Biochemist: What is the target, and where does the binder sit?

Structural biologist: It is a tetratricopeptide repeat protein from Aureispira, possibly one domain of it. A nanobody sits against a largely helical surface mixing acidic and hydrophobic side chains. All structures and binding changes here are predictions, not measurements.

Biochemist: The target sequence is: MNMKDDYPGDEVFDRIEELCDRGDAYMDEGKYRPALKRFWKAFDLLPAPKTQYPAGTWLLVCIGDINFQVQNYKGGVENLNKAKAFPEGAGNPFLHFRLAQCYFELDEKEAARTEFEQAFKVDGAAIFDDEDPKYWAFFQQKQ

The starting nanobody is: DVQLQASGGGSVQAGGSLRLSCVASQNTSGLFTLGWYRQVPGSQRERVALIFSSITVSAGSVEGRFTISRDNAKNSIYLQMNNLKPEDSAVYYCRARDVRSYWGQGTQVTVSS

Computed backbone of the complex, before any changes:
Amino acid sequence: MNMKDDYPGDEVFDRIEELCDRGDAYMDEGKYRPALKRFWKAFDLLPAPKTQYPAGTWLLVCIGDINFQVQNYKGGVENLNKAKAFPEGAGNPFLHFRLAQCYFELDEKEAARTEFEQAFKVDGAAIFDDEDPKYWAFFQQKQ
Amino acid sequence: DVQLQASGGGSVQAGGSLRLSCVASQNTSGLFTLGWYRQVPGSQRERVALIFSSITVSAGSVEGRFTISRDNAKNSIYLQMNNLKPEDSAVYYCRARDVRSYWGQGTQVTVSS
């Protein structure tokens, strides 16, 4: 596999980083809709097929995180599952953790437990730190 | 939040070598990108080298001379800089990204002719 094909080039990557920096600034201000627009614009800059780029992975995870933050849990499920098909998306502990939270909030408890287990395998209990304690309590229950 | 602490800068003669280190405050396995950037006063900050996924990339100006690496056991990334040139003089910053971006404090590299 030619790993160089997984890089969109300096010009495109510079623009992606600039958009993400602006998105981060909006997130710091609690302005989720403008942040989301910046991350989607950055994703749209990736050449086709977008699925060969690791930058697509982290952009979709950023979008899924914002979806979670604004309680658009269905959007989060859609985008975080999409990210699994991008390089190193499947197995990323943060991806699985946010996906689990989205499933949990949708009352999809079996799917949530599966995704929490994937995140736990990589990062252990620490990934539950600084999160609502209900997720850790749920994860510790036997089913 | 990830805190990054960069070190290893200094003064060296052209042709010399330096190794920069950046220690993260927590496990780096969940981070999407890890990289080194540099800035000369009055200029835009430029990316020098980046690790993301299983690949590394380097700016053309440093290709073959600089090598980025990581040691997950130490939550650290490194920049090995060989055959240094005066134009490599800059403040060097490490950066990490998960859904947010984190910057280390700069470390000065000065290459004299």
């Amino acid at each position: 596999m030619n790993m160089k094909d997984d890089y969109p080039g300096d010009e495109v990557f510079d623009r992606i980083e600039e958009l993400c920096d602006r998105g981060d600034a909006y997130m710091d201000e609690g302005k989720y809709r403008p942040a989301l627009k910046r991350f989607w614009k950055a994703f749209d800059l990736l050449p086709a097929p977008k699925t060969q780029y690791p930058a697509g992975t982290w952009l979709l995870v950023c979008i899924g995180d914002i979806n979670f933050q604004v309680q658009n849990y269905k959007g989060g499920v859609e985008n975080l599952n999409k990210a699994k098909a991008f390089p190193e998306g499947a197995g990323n502990p943060f991806l699985h953790f946010r996906l689990a939270q989205c499933y949990f909030e949708l009352d999809e408890k079996e799917a949530a437990r599966t995704e929490f287990e994937q995140a736990f395998k990589v990062d252990g209990a620490a990934i539950f730190d600084d999160e609502d304690p209900k997720y850790w309590a749920f994860f510790q229950q036997k089913q | 939040d990830v805190q990054l602490q960069a070190s290893g800068g200094g003064s060296v003669q052209a042709g010399g070598s330096l190794r920069l280190s950046c220690v993260a405050s927590q496990n780096t396995s969940g981070l999407f990108t890890l990289g080194w950037y540099r800035q000369v006063p009055g200029s835009q900050r430029e990316r020098v080298a980046l690790i993301f996924s299983s690949i590394t990339v380097s700016a053309g100006s440093v290709e073959g001379r600089f090598t980025i690496s990581r040691d997950n056991a130490k939550n650290s990334i490194y920049l090995q800089m060989n055959n240094l040139k005066p134009e490599d003089s800059a403040v060097y910053y490490c950066r990490a990204r998960d859904v947010r971006s984190y910057w280390g404090q700069g470390t000065q590299v000065t290459v004299s002719s």

Numbering runs sequentially along each chain, without an antibody scheme. Does the binder substitution p.Phe52Ile reduce affinity for the target?

Structural biologist: No, it raises predicted affinity. In CDR2, Phe52 lies against target Tyr7 and Pro54, whereas isoleucine meets Phe13, Pro54 and Ala55. The smaller, branched side chain may fit this hydrophobic patch better. This variant becomes the current lead.

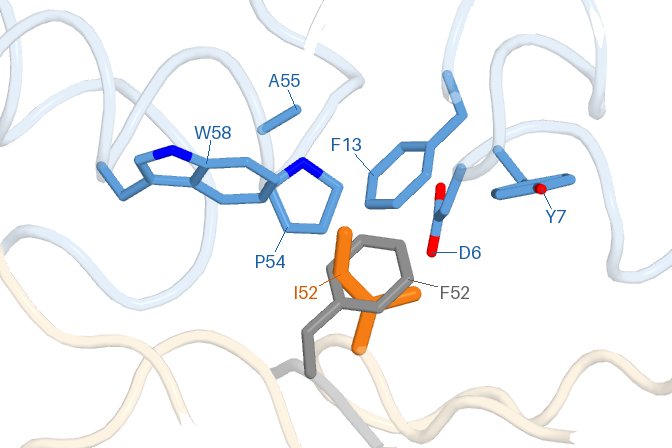
The p.Phe52Ile substitution, old side chain gray and new orange, with target residues including Tyr7, Phe13, Pro54 and Ala55 in blue. Only one of the repeated predictions is pictured each time, with dashes for its possible hydrogen bonds; only those that persist from model to model count as bonds in the text.

Biochemist: What is the expected affinity change for p.Val57Leu/p.Val99Phe/p.Arg100His?

Structural biologist: A large decrease, so the lead stands. Leu57 still touches target Tyr7. In CDR3, Phe99 adds target Trp58 and Asn92, but His100 gives up arginine's salt bridge to target Asp28. Binder Phe32 and Tyr37 also lose packing. Crowding or the lost charge could be responsible.

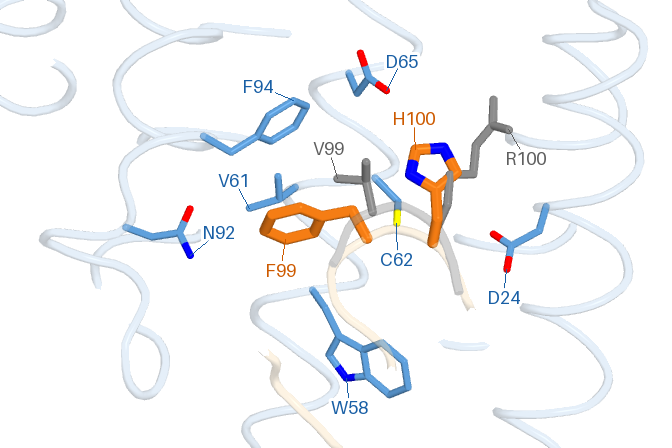
The p.Val99Phe/p.Arg100His substitutions, with target Asp24, Trp58, Val61 and Phe94.

Biochemist: Does p.Gly30Asp/p.Arg97Gln reduce binding?

Structural biologist: No, it increases predicted binding, and both substitutions join the lead. Gln97 keeps arginine's contact with target Trp58 but loses the salt bridge to Asp24. In CDR1, Gly30 only grazes the target, while aspartate sits near like-charged target Asp123. Neither looks favorable, but gains elsewhere may compensate: binder Ile55 reaches target Pro54, and binder Asp98 forms a backbone hydrogen bond with Trp58.

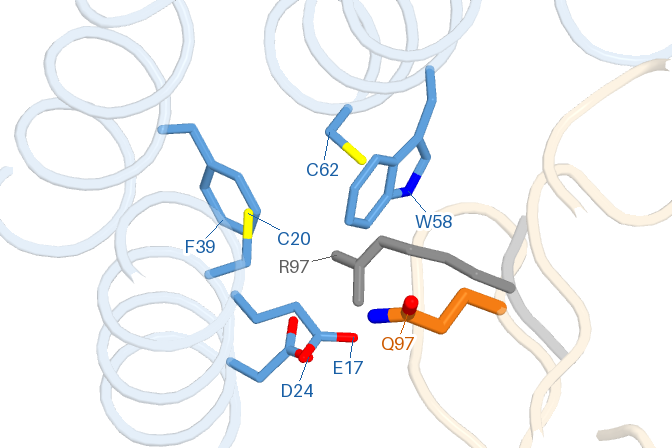
The p.Arg97Gln substitution, with target Glu17, Asp24 and Trp58.

Biochemist: Is p.Ser53Ala worth pursuing for binding?

Structural biologist: Not for binding, which is predicted to stay about the same, so the lead keeps serine. Alanine still rests on target Pro54 and trades a hydrogen bond to Glu88 for simple packing, suggesting that bond contributes little.

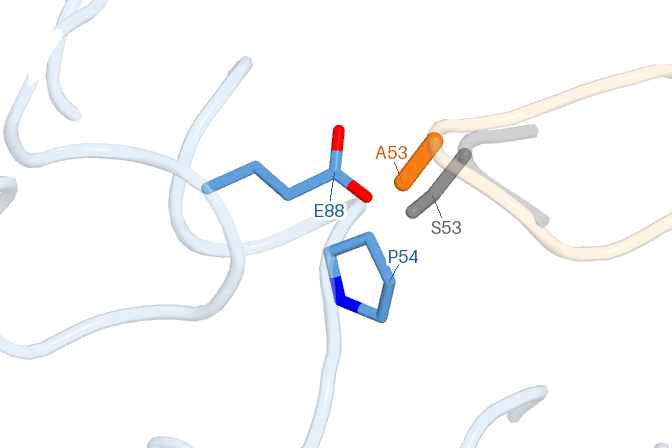
The p.Ser53Ala substitution, with target Pro54 and Glu88.

Biochemist: Does p.Ser58Tyr reduce the binder's affinity?

Structural biologist: Yes, it reduces computed affinity and is dropped. Neither side chain at this CDR2 position touches the target consistently, so the contacts don't explain the loss.

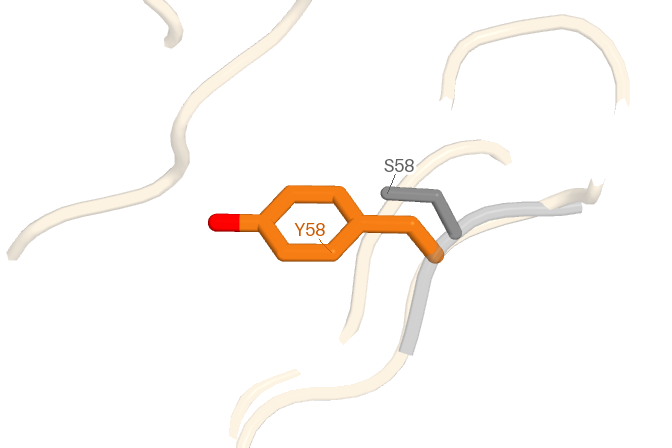
The p.Ser58Tyr substitution, with no target residue near enough to draw.

Biochemist: What affinity change is expected for p.Phe32Met?

Structural biologist: A large decrease, so phenylalanine stays. In CDR1, Phe32 spans target Trp58 and Val61, while methionine reaches only Trp58. Binder Asp98 loses its backbone bond and Val99 leaves target Val61, although binder Arg100 gains some packing. The rigid ring may brace this region.

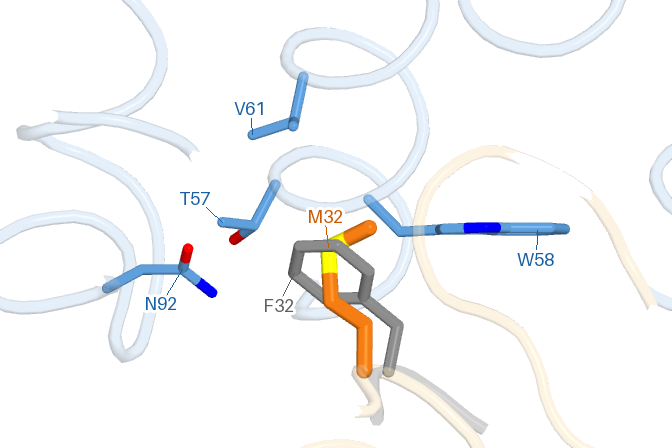
The p.Phe32Met substitution, with target Thr57, Trp58 and Val61.

Biochemist: Does p.Thr28Ile/p.Ser53Ala/p.Val99Leu reduce binding?

Structural biologist: Yes, predicted binding falls sharply, and none is kept. Binder position 28 makes no lasting contact either way, Ala53 loses the hydrogen bond to target Glu88, and Leu99 retains target Val61, Cys62 and Asp65 but loses Phe94. Since Ala53 alone is neutral, suspicion falls on the other two or the combination.

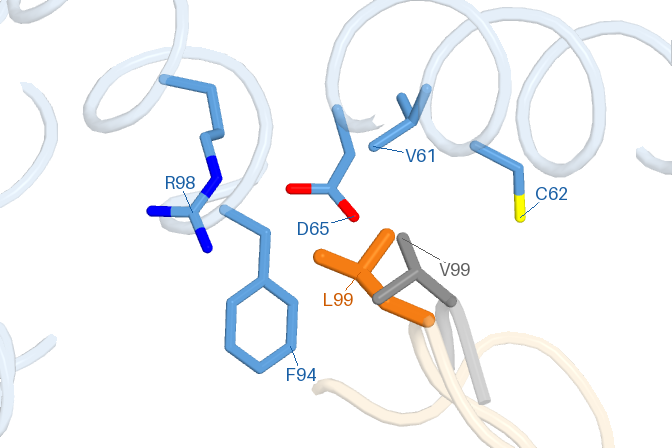
The p.Val99Leu substitution, with target Val61, Cys62, Asp65 and Phe94.

Biochemist: Is p.Ser101Gly worth pursuing?

Structural biologist: No, it is predicted to bind far worse. Ser101 in CDR3 only brushes target Asp24. Glycine gains a backbone hydrogen bond there, but binder Ile55 loses target Pro54, and binder Asp98 loses its bond to Trp58. Glycine's flexibility may unsettle the loop.

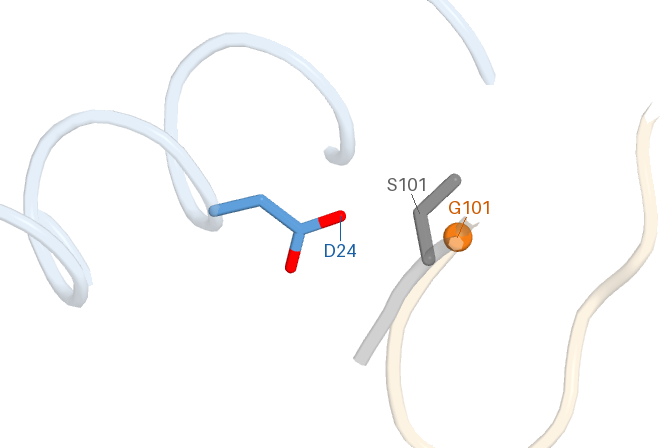
The p.Ser101Gly substitution, with target Asp24.

Biochemist: Does p.Thr33Phe/p.Ser53Ala/p.Asp98Gly reduce affinity?

Structural biologist: No, it raises modelled affinity, and all three enter the current lead. Thr33 touches only target Trp58, whereas phenylalanine bridges Phe13 and Trp58. Ala53 again trades its hydrogen bond for packing, and Gly98 loses the backbone bond to Trp58. Binder Asp30 and Phe32 gain target Pro93 and Thr57, respectively. The aromatic bridge is a plausible cause, but no variant isolates it.

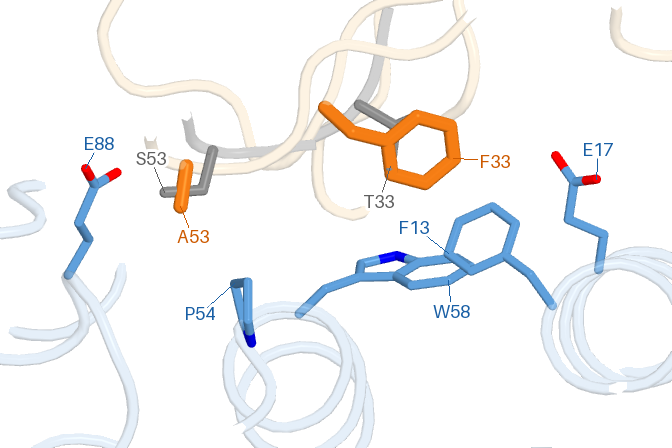
The p.Thr33Phe/p.Ser53Ala substitutions, with target Phe13, Pro54, Trp58 and Glu88.

Biochemist: What is the expected affinity change for p.Ile52Met/p.Ser101Tyr?

Structural biologist: A large decrease, so the lead stands. Met52 adds target Tyr7 and Phe13 to the Pro54 and Ala55 that isoleucine now touches. Tyr101 gains target Cys20, Asp21 and Trp58, plus a backbone bond to Asp24. However, binder Val99 loses target Val61 and Cys62, and binder Leu50 loses Tyr7. The new contacts may displace more valuable ones.

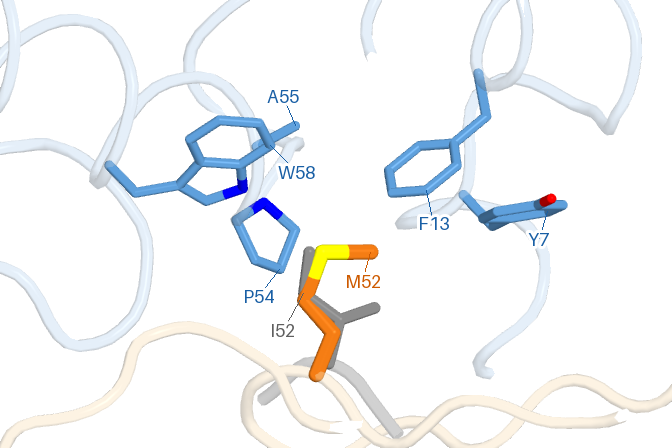
The p.Ile52Met substitution, with target Tyr7, Phe13, Pro54 and Ala55.

Biochemist: Does p.Phe32Val/p.Ile52Leu reduce binding?

Structural biologist: Yes, it greatly reduces predicted binding, and both are dropped. Val32 keeps target Trp58 and gains Pro54 but loses Thr57 and Val61. Leu52 exchanges target Ala55 for Tyr7 and Phe13. Losing the ring echoes the Met32 result, though either substitution could contribute.

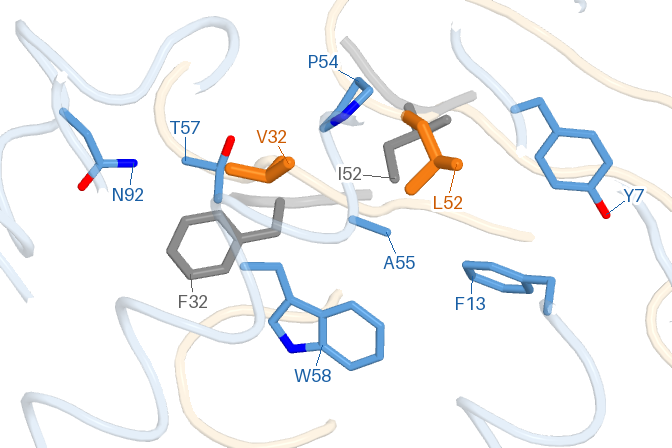
The p.Phe32Val/p.Ile52Leu substitutions, with target Tyr7, Phe13, Pro54, Thr57 and Trp58.

Biochemist: Is p.Ser58Leu/p.Val99Leu worth pursuing?

Structural biologist: Not for predicted binding; it's essentially unchanged, so neither is kept. Binder position 58 still has no stable contact. Leu99 holds target Val61 and Phe94 and swaps Cys62 for Asp65, while binder Leu31 and Phe32 also reach Phe94. These shifts may balance out.

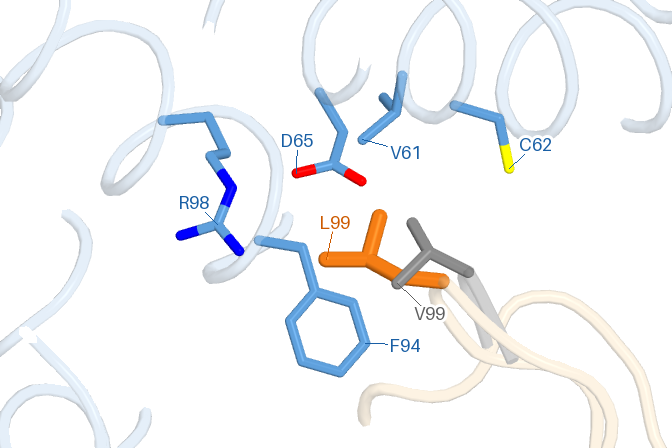
The p.Val99Leu substitution, with target Val61, Cys62, Asp65 and Phe94.

Biochemist: Does p.Phe33Met/p.Val99Lys reduce affinity?

Structural biologist: Yes, computed affinity falls, so the lead stays. Met33 keeps target Phe13 but loses Trp58. Lys99 keeps target Phe94, loses Val61 and Cys62, and brings a positive charge near target Arg98. Lost packing and repulsion are both plausible causes.

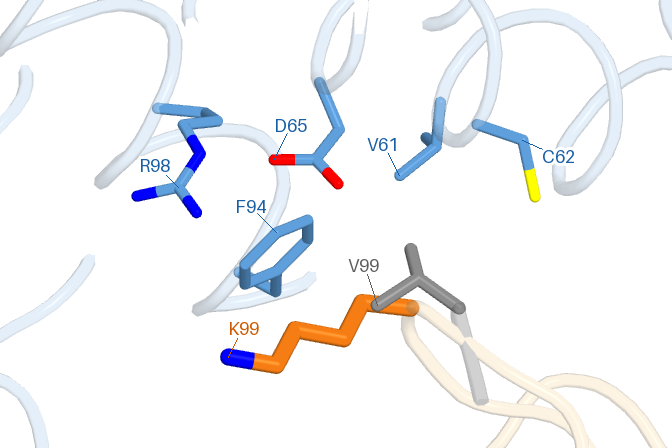
The p.Val99Lys substitution, with target Val61, Cys62, Phe94 and Arg98.

Biochemist: What affinity change is expected for p.Phe32Ile?

Structural biologist: A decrease, so Phe32 remains. Isoleucine holds target Trp58 but not Thr57 or Val61, and binder Asp30 leaves target Pro93, although binder Gly98 gains a backbone bond to Trp58. Hydrophobicity apparently isn't enough without the ring's reach.

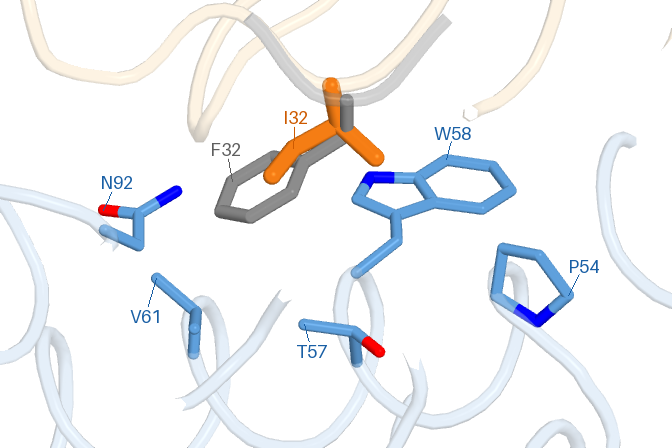
The p.Phe32Ile substitution, with target Thr57, Trp58 and Val61.

Biochemist: Does p.Ala53Ser/p.Val99Leu reduce binding?

Structural biologist: No, predicted binding holds, and the lead is unchanged. Ser53 restores the hydrogen bond to target Glu88, again without evident benefit. Leu99 trades target Phe94 for Asp65, while binder Leu31 and Phe32 pick up Phe94.

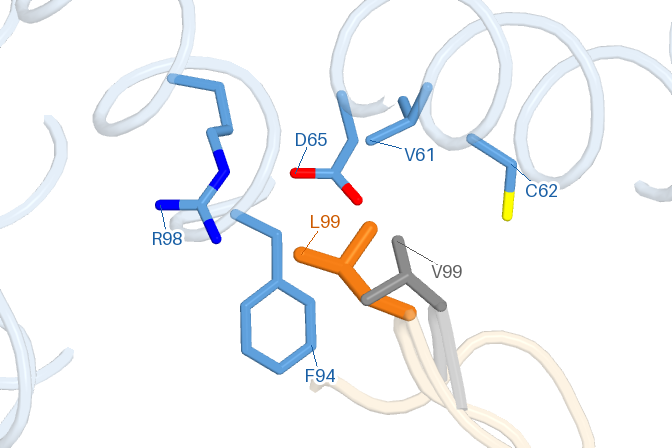
The p.Val99Leu substitution, with target Val61, Cys62, Asp65 and Phe94.

Biochemist: Is p.Val99Leu alone worth pursuing?

Structural biologist: Not for binding; the prediction is about the same, so valine stays. Leucine again keeps target Val61 and Cys62, adds Asp65 and leaves Phe94 to binder Leu31 and Phe32. The large loss with p.Thr28Ile/p.Ser53Ala/p.Val99Leu may therefore reflect Ile28, the combination or that earlier lead's different background.

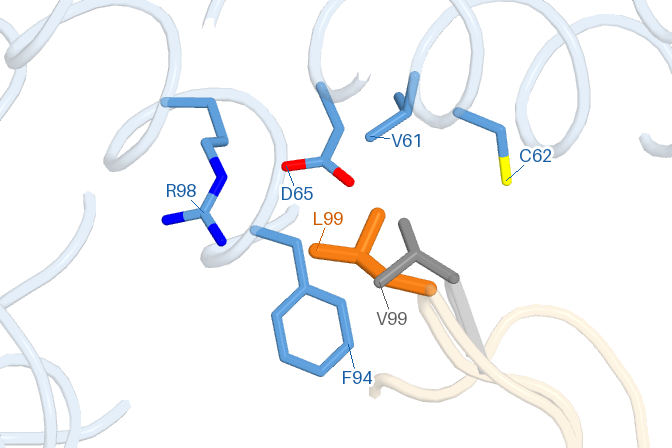
The p.Val99Leu substitution, with target Val61, Cys62, Asp65 and Phe94.

Biochemist: Which design is best overall?

Structural biologist: The one carrying p.Gly30Asp/p.Thr33Phe/p.Phe52Ile/p.Ser53Ala/p.Arg97Gln/p.Asp98Gly. It is predicted to bind far better than the starting nanobody, with a confidently modelled interface.

Its sequence is: DVQLQASGGGSVQAGGSLRLSCVASQNTSDLFFLGWYRQVPGSQRERVALIIASITVSAGSVEGRFTISRDNAKNSIYLQMNNLKPEDSAVYYCRAQGVRSYWGQGTQVTVSS

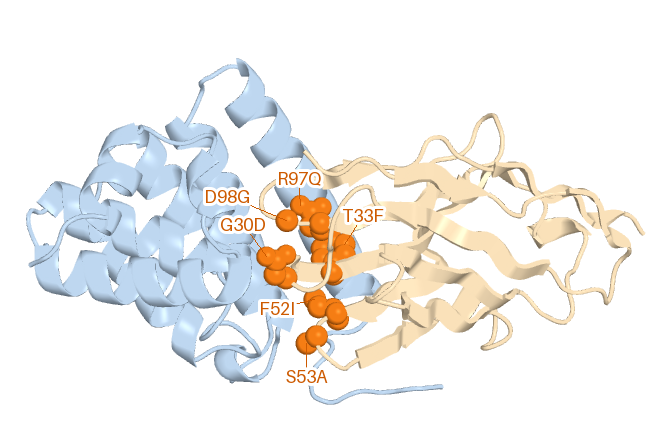
The final complex, target pale blue and binder pale orange, with side chains that differ from the start as orange spheres.

Biochemist: So what does this target want from a binder?

Structural biologist: The predictions favor well-fitted hydrophobic side chains. Binder Phe32 covers target Thr57, Trp58 and Val61, and every variant replacing it fares worse. Binder Phe33 bridges target Phe13 and Trp58, though its individual benefit is inferred. Isoleucine at binder position 52 suits target Pro54 and Ala55, and valine or leucine at 99 suits target Val61 and Cys62. Binder position 53 accepts serine or alanine, and Asp30 with Gln97 is favored as a pair.

On the acidic side, binder framework Arg47 forms salt bridges with target Asp10, Asp14 and Glu17, and binder Tyr37 and Arg95 also engage Glu17, although no variant tests these three.

The predictions disfavor Tyr58 and Gly101 in the binder, along with the combinations that put phenylalanine or lysine at 99 or tyrosine at 101. Overall, they favor preserving the packing around target Trp58 and Val61 over adding contacts at its expense.